# Designing a minibinder for a C2 domain-containing protein from Poales

Target sequence: MAQCNLGVEVVGAHDLMPKDRHGSACVCVELQFDGQKFRTSVKEKDLNPVWNEHFYFAISDLSDLPNMHLEACIYNVNKELHTRSFLGKVRIIGTSFVPRSEAVMMHYPLEKRGWFSRVKGELGMKVFLTDDP

Starting binder: PPVTEEDKKIIREFLKNGQFDEFDDYASELFKKQGGLNKEIVKILIDLLKSQIKKSENPDIKDQLKDLLEIAKELLAQ

Computed backbone of the complex, before any changes:
């Protein structure tokens, strides 16, 4: 119990909203959990990207999971402007985390940020509790 | 007023710098203070967007500002 980590496999995304002038987007996923942040590689000009990247978070207090959440945000990255624009987010509450042996890849509908965001598609992730990366 | 001069100054800076997510957050908070979507605020945001589109020299920023303007016009038309 006290040695558990949160494992996240960012598998891919599907049917993302275009953000660039050419009807595409250069995309990455930023994960946040328990004060920790990781980011995937950028997939150039791809509205259906595949990452298959693994990340492991330390869980500071396993008994506090009900008050914790994983947040995954997808961004379009503009290297020329050093800016990014929001493509959608997923929030997964700590009470939903399951052991690695029970975890399956899930497709999460992307959620809006505010009144001026347009969001399409879904993020595919496998999220699980594990003793070790 | 629902949008103060200080609010406009902050919004102009976000739009100028391509901080569109911060713009969205800020605008959403202005709406929240009014209990939801407010067409007077939307009209003001349209004016600010049109002004920044006219000033912008970066085609990527200009394209994103035009997308935001279209969304604002849709909100006004509801």
């Amino acid at each position: 119990m006290a040695q558990c980590n949160l494992g996240v496999e960012v598998v891919g995304a599907h049917d993302l909203m275009p953000k660039d002038r050419h009807g595409s987007a250069c995309v990455c996923v930023e994960l946040q959990f328990d004060g920790q942040k990781f980011r995937t590689s950028v997939k150039e000009k791809d509205l259906n990207p595949v990452w298959n990247e693994h990340f492991y978070f330390a869980i500071s207090d396993l008994s506090d999971l009900p008050n914790m959440h994983l947040e995954a945000c997808i961004y379009n990255v503009n290297k020329e402007l050093h800016t990014r624009s929001f493509l959608g987010k997923v929030r997964i509450i700590g009470t939903s985390f399951v052991p690695r042996s029970e975890a399956v890849m899930m497709h999460y509908p992307l959620e809006k940020r505010g009144w001026f965001s347009r969001v399409k598609g879904e993020l595919g992730m496998k999220v699980f509790l594990t003793d070790d990366p | 007023p629902p949008v103060t001069e200080e609010d406009k100054k902050i919004i102009r800076e976000f739009l100028k710098n391509g901080q569109f997510d911060e713009f969205d957050d800020y605008a959403s908070e202005l709406f929240k203070k009014q209990g939801g979507l407010n067409k007077e605020i939307v009209k003001i945001l349209i004016d600010l967007l049109k002004s920044q589109i006219k000033k912008s020299e970066n085609p990527d920023i200009k394209d994103q500002l035009k997308d935001l303007l279209e969304i604002a016009k849709e909100l006004l038309a509801q």

Every structure and binding outcome here comes from computation rather than experiment.

## Ser51Glu

Binder Ser51, in helix 3, has no steady contact with the target. Would the Ser51Glu mutant be predicted to bind better than the parent sequence, the best design so far?

Result: No; neither is favored, and the parent stays. Glu51 also makes no steady contact, which probably explains the tie.

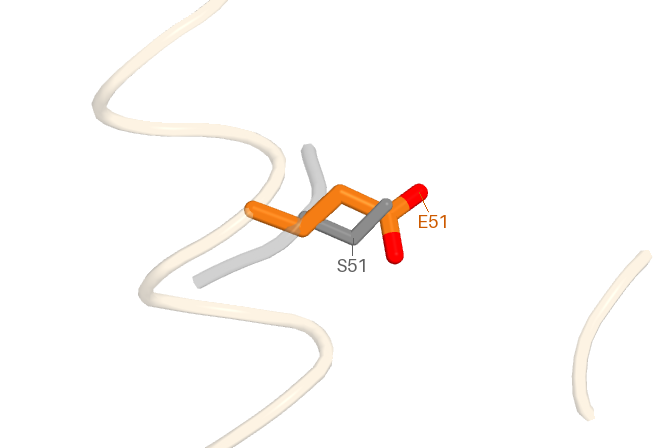
Ser51Glu, with no target residue near enough to draw; close-ups show old side chains in gray, new ones in orange and target residues in blue. Dashes in these pictures mark polar contacts in a single prediction; some don't hold up in repeat predictions, and the text doesn't count them.

## Asp25Leu/Ser28Asp/Asp67Leu

In binder helix 2, Asp25 forms a salt bridge with target Arg113, and Ser28 hydrogen-bonds to the backbone of target Trp115. Asp67, in helix 4, has no steady partner. True or false: this mutant is predicted to outperform the parent sequence.

Result: True, and it becomes the parent. Leu25 rests against Arg113, Asp28 grazes Gly114 and Trp115, and Leu67 brushes target Arg118. Binder Asp21 shifts to a backbone hydrogen bond with target Arg84. The leucines may suit the arginines' nonpolar stems, but no mutation can be credited alone.

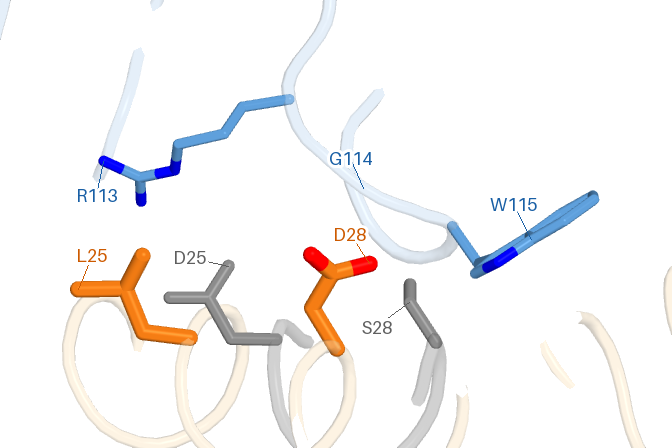
Ser28Asp and Asp25Leu with target Arg113, Gly114 and Trp115.

## Leu37Asp

Leu37, in a binder loop, lies against target Trp115. Determine whether Leu37Asp retains, exceeds or falls short of the parent's predicted binding.

Result: It falls far short and is discarded. Asp37 loses the contact, probably because a short, charged side chain is a poor cover for tryptophan's largely nonpolar ring.

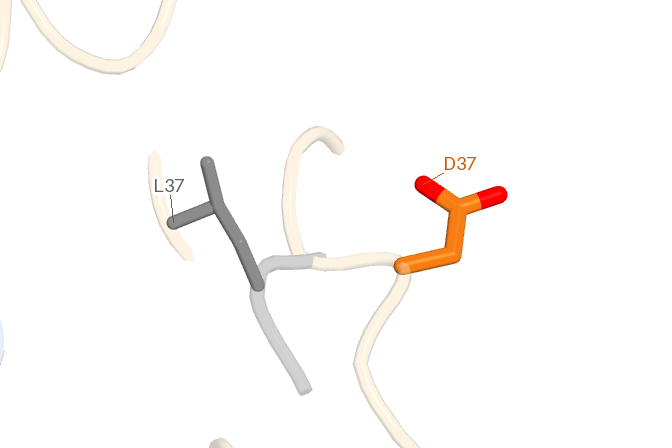
Leu37Asp, with the old binder laid onto the new pose and no target residue near enough to draw.

## Pro59Trp/Asp63Glu/Leu67Asp

Along binder helix 4, Pro59 leans on target Arg21, Asp63 grazes it, and Leu67 brushes target Arg118. Would the predictions prefer this mutant to the parent sequence?

Result: No; they are about level, so the parent stays. Trp59 still meets Arg21, while Glu63 and Asp67 find no steady partner. The contacts they lose were faint and perhaps worth little.

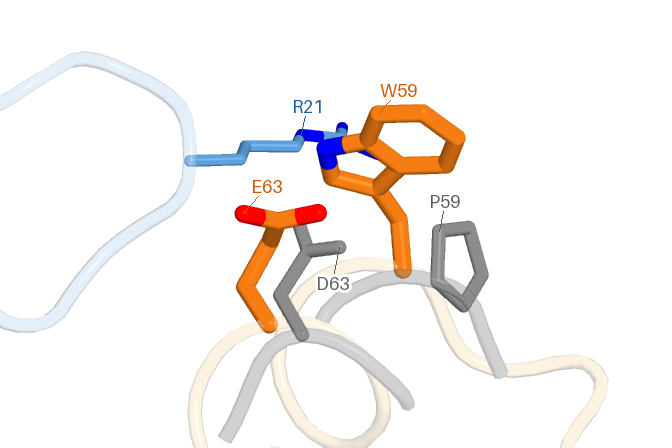
Pro59Trp and Asp63Glu with target Arg21.

## Phe23Glu/Gln64Ile/Glu74Asp

Phe23, in binder helix 2, presses against target Phe116. In helix 4, Gln64 hydrogen-bonds to the backbone of target Lys19, and Glu74 forms a salt bridge with target Arg118. True or false: this mutant is expected to bind better than the parent.

Result: False; it does far worse and is dropped. No reliable bound arrangement emerges, so its contacts are unknown. A charge beside Phe116, a lost hydrogen-bonding group and a shorter reach toward Arg118 could all contribute.

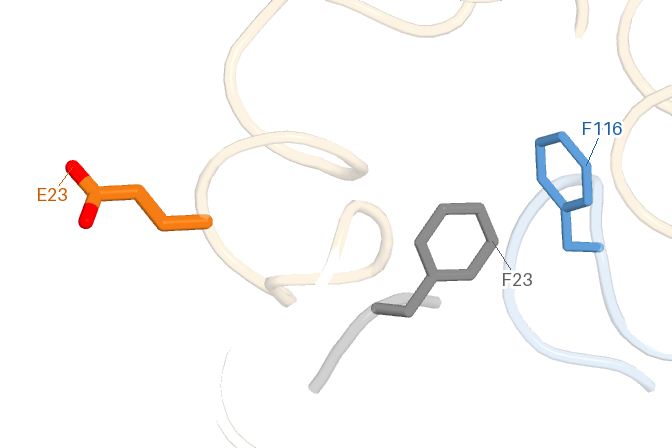
Phe23Glu with target Phe116, the mutant laid onto the earlier design's pose.

## Phe31Ile/Asp63Leu

Phe31, in binder helix 2, contacts target Trp115 and Phe116, while Asp63 only skims target Arg21. Does this mutant retain, exceed or fall short of the parent's modelled binding?

Result: It exceeds it and becomes the parent. Ile31 keeps both aromatic partners, and Leu63 settles against target Asp20 and Arg21. Binder Asp24 also gains a salt bridge with target Arg113. Fuller packing at 63 may help, though the two mutations are not separated.

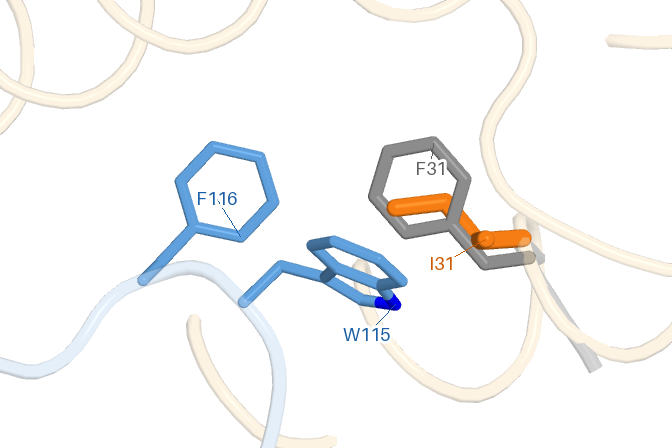
Phe31Ile with target Trp115 and Phe116.

## Asn17Tyr/Ala27Val

Asn17, in binder helix 1, lightly touches target Leu81 and Thr83. Ala27, in helix 2, sits against target Phe116. Would this mutant be favored over the parent in predicted binding?

Result: No; they roughly tie, and the parent stays. Tyr17 only grazes Thr83, and Val27 keeps the Phe116 contact. The added bulk apparently finds little more to grip.

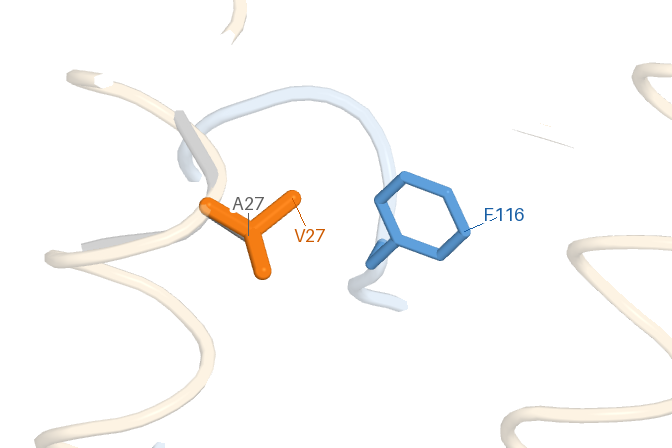
Ala27Val with target Phe116.

## Leu37Phe/Ile61Asn/Glu74Tyr

Binder Leu37 covers target Trp115. In helix 4, Ile61 rests on target Leu81, and Glu74 pairs with target Arg118. True or false: this mutant would outperform the parent in computed binding.

Result: False; it underperforms and is set aside. Phe37 still meets Trp115, but Asn61 and Tyr74 hardly reach their partners. Weaker nonpolar packing and the lost salt bridge are plausible causes, though Phe37 is not cleared.

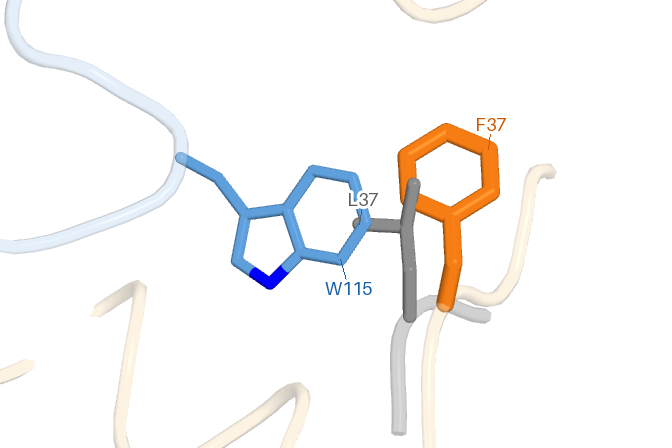
Leu37Phe with target Trp115.

## Leu68Trp/Leu75Trp

In binder helix 4, Leu68 skims target Phe116, and Leu75 nestles against Trp115 and Phe116. Determine whether this mutant retains, exceeds or falls short of the parent's predicted binding.

Result: It falls far short, so the parent stays. Trp68 contacts Phe116 and hydrogen-bonds to its backbone, but Trp75 only grazes Trp115, and binder Phe23 loses Phe116. The large rings probably crowd the space around the target's aromatic pair.

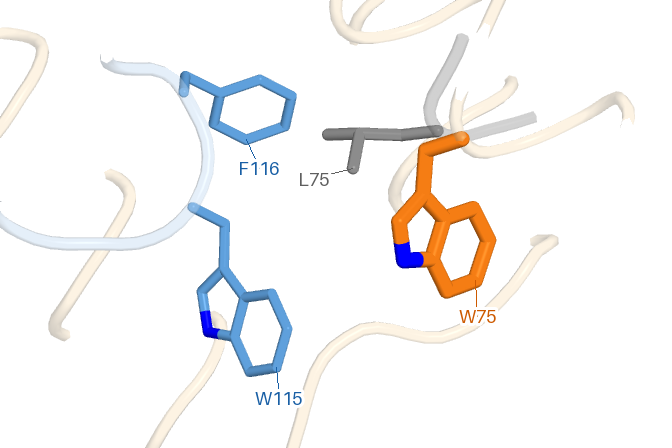
Leu75Trp with target Trp115 and Phe116.

## Ala27Val/Lys33Glu

In binder helix 2, Ala27 touches target Phe116, while Lys33 has no steady partner. Would this mutant be expected to engage the target better than the parent?

Result: No; neither leads, and the parent stays. Val27 again meets Phe116, and Glu33 stays out of contact, so the charge reversal probably matters little.

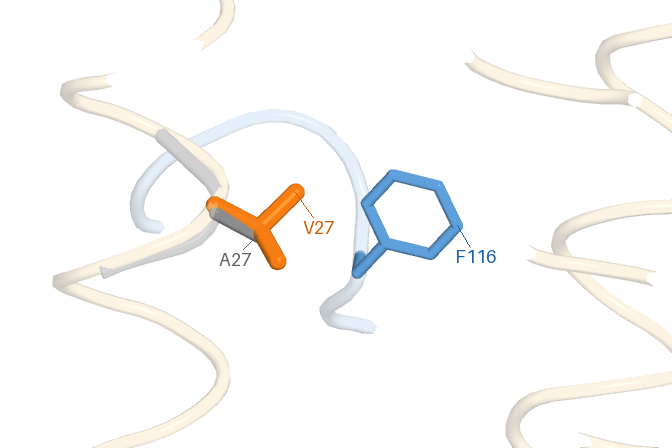
Ala27Val beside target Phe116.

## Asp60Trp/Leu63His

In binder helix 4, Asp60 forms a salt bridge with target Arg21, and Leu63 lies against target Asp20 and Arg21. True or false: this mutant is predicted to beat the parent.

Result: False; it does worse and is dropped. Trp60 contacts target Asn78, Thr83 and Arg84, while His63 keeps both partners and hydrogen-bonds to the Asp20 backbone. These gains may not repay the lost salt bridge and binder Asp21's lost hold on Arg84.

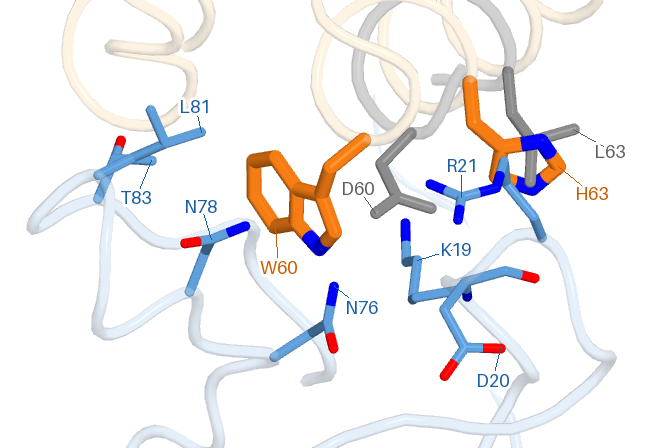
Asp60Trp and Leu63His with target residues including Asp20, Arg21, Asn78 and Thr83.

## Gly18Tyr/Asp28Glu/Leu45Trp

The backbone of Gly18, in a binder loop, hydrogen-bonds to target Thr83. Asp28 rests on target Gly114, and Leu45, in helix 3, on Phe116. Does this mutant retain, exceed or fall short of the parent's computed binding?

Result: It falls far short and is discarded. Tyr18 touches Thr83 without the hydrogen bond, while Glu28 bonds to the backbone of Trp115 and Phe116. Trp45 contacts Phe116, but binder Ala27 no longer does. Crowding there, or losing glycine's flexibility, may outweigh the new bonds.

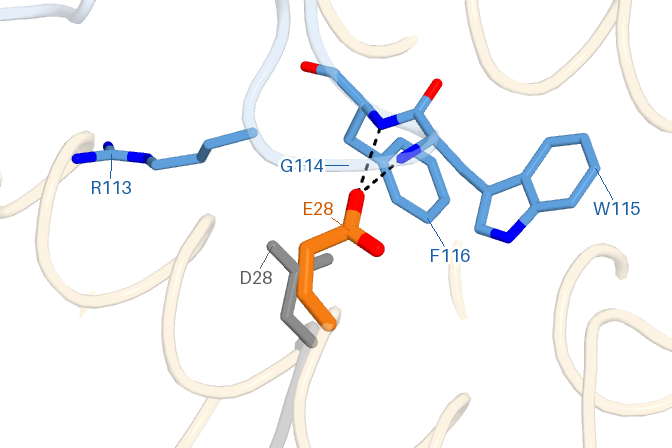
Asp28Glu with target Arg113, Gly114, Trp115 and Phe116.

## Gln64His

Binder Gln64, in helix 4, now hydrogen-bonds to target Ser85. Would the predictions prefer Gln64His to the parent sequence?

Result: Yes, it is predicted to bind better and becomes the parent. His64 gives up that bond and lies against target Lys19. Its compact, polar ring may fit this spot better, although the contacts alone do not explain the gain.

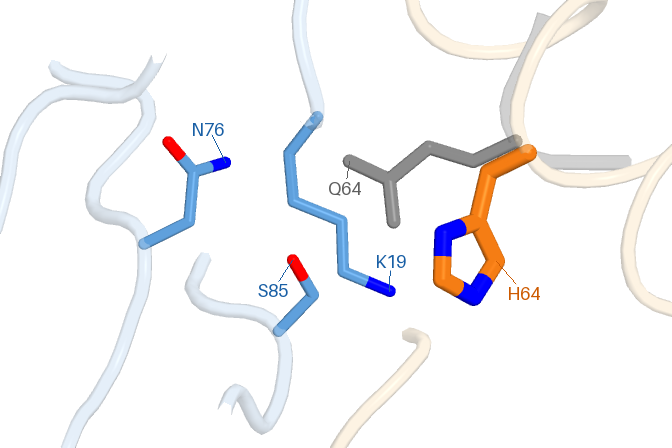
Gln64His with target Lys19, Asn76 and Ser85.

## Phe23Tyr/Asn58Val/His64Tyr

Binder Phe23 presses on target Phe116, loop residue Asn58 brushes target Arg21 and Leu81, and His64 rests on target Lys19. True or false: this mutant would outperform the parent in modelled binding.

Result: False; it does far worse, and the parent stays. Tyr23 keeps Phe116, Val58 grazes only Leu81, and Tyr64 hydrogen-bonds to Lys19 while touching Ser85. These contacts leave the drop unexplained, though burying a hydroxyl at 23 could be costly.

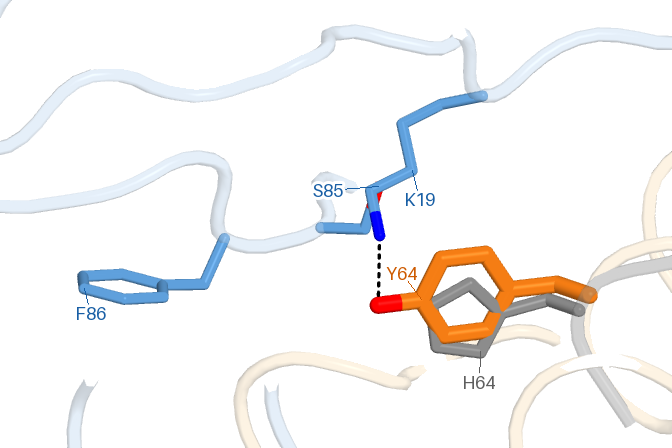
His64Tyr with target Lys19, Ser85 and Phe86.

## Leu25Tyr/Ile31Met

In binder helix 2, Leu25 leans on target Arg113, and Ile31 on Trp115 and Phe116. Determine whether this mutant retains, exceeds or falls short of the parent's predicted binding.

Result: It roughly retains it, and the parent stays. Tyr25 loses Arg113, Met31 keeps both rings, and binder Asp28 and Lys32 gain packing on Trp115. The Leu25 contact may be dispensable, or these gains may offset its loss.

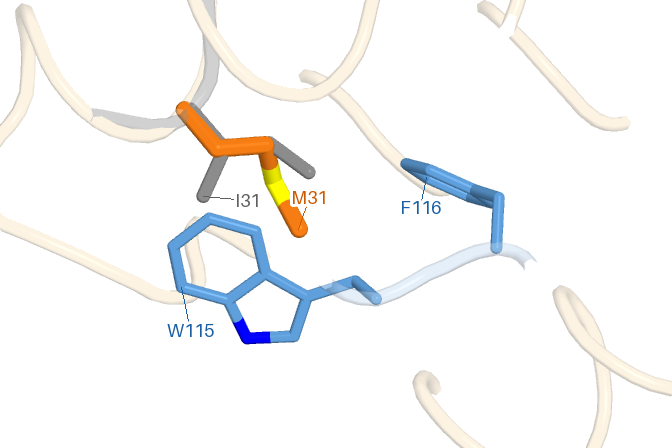
Ile31Met with target Trp115 and Phe116.

## Asp24Val/Ala27Val/Leu67Ala

Binder Asp24, in helix 2, forms a salt bridge with target Arg113. Ala27 touches target Phe116, and Leu67 lies against target Arg118. Would this mutant be predicted to bind better than the parent?

Result: No; the parent is favored by a wide margin and stays. Both valines contact Phe116, Ala67 loses its partner, and binder Asp28 loses a hydrogen bond to the Trp115 backbone. Val27 and the removal of Leu67 each appeared in earlier ties, making the loss of Asp24 the likeliest cause.

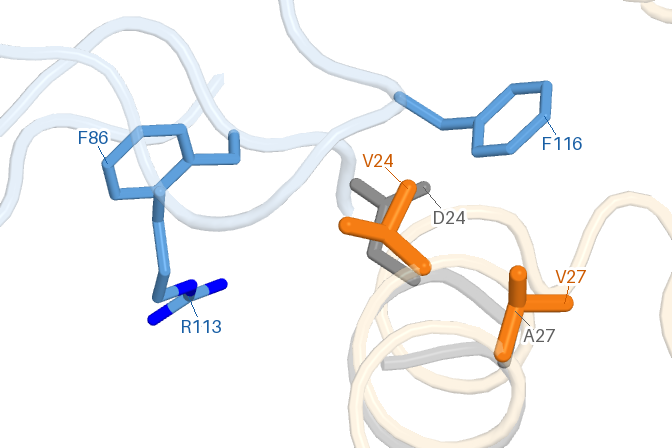
Asp24Val and Ala27Val with target Phe86, Arg113 and Phe116.

## The final design and what the target favors

The best design carries Asp25Leu/Ser28Asp/Phe31Ile/Asp63Leu/Gln64His/Asp67Leu. It has a confidently modelled interface and is predicted to bind far better than the starting binder.

Final sequence: PPVTEEDKKIIREFLKNGQFDEFDLYADELIKKQGGLNKEIVKILIDLLKSQIKKSENPDIKLHLKLLLEIAKELLAQ

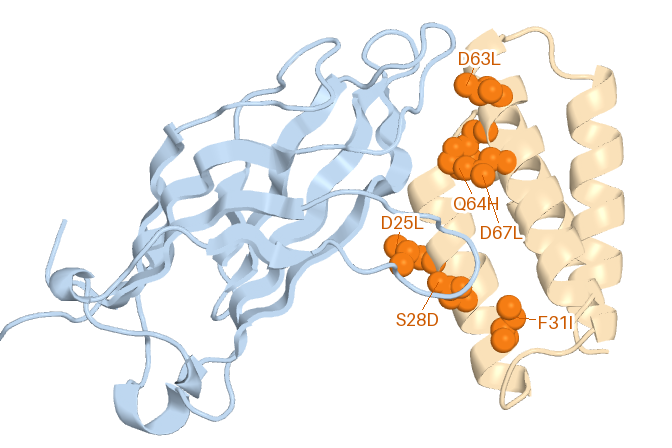
The whole final complex, with the target in pale blue, the binder in pale orange and side chains that differ from the start as orange spheres.

The predictions favor a nonpolar cradle for target Trp115 and Phe116, built from binder Phe23, Ala27, Ile31, Leu37, Leu45, Ile71 and Leu75. Leu37 has the most direct support, while valine at 27 and methionine at 31 appear tolerated.

Around this cradle, the favored design pairs acids with the target's arginines: Asp21 with Arg84 and Arg113, Asp24 with Arg113, Asp60 with Arg21, and Glu70 and Glu74 with Arg118. Binder Gly18 and Asp28 add hydrogen bonds to target Thr83 and Trp115. Along helix 4, Ile61 meets target Leu81, Leu63 meets Asp20, and His64, the only individually demonstrated gain in predicted binding, meets Lys19.

The predictions argue against aspartate at binder position 37. Less certainly, because these mutations come in groups, they also argue against glutamate or tyrosine at 23, tryptophan at 45, 68 or 75, and removing the acids at 24, 60 or 74.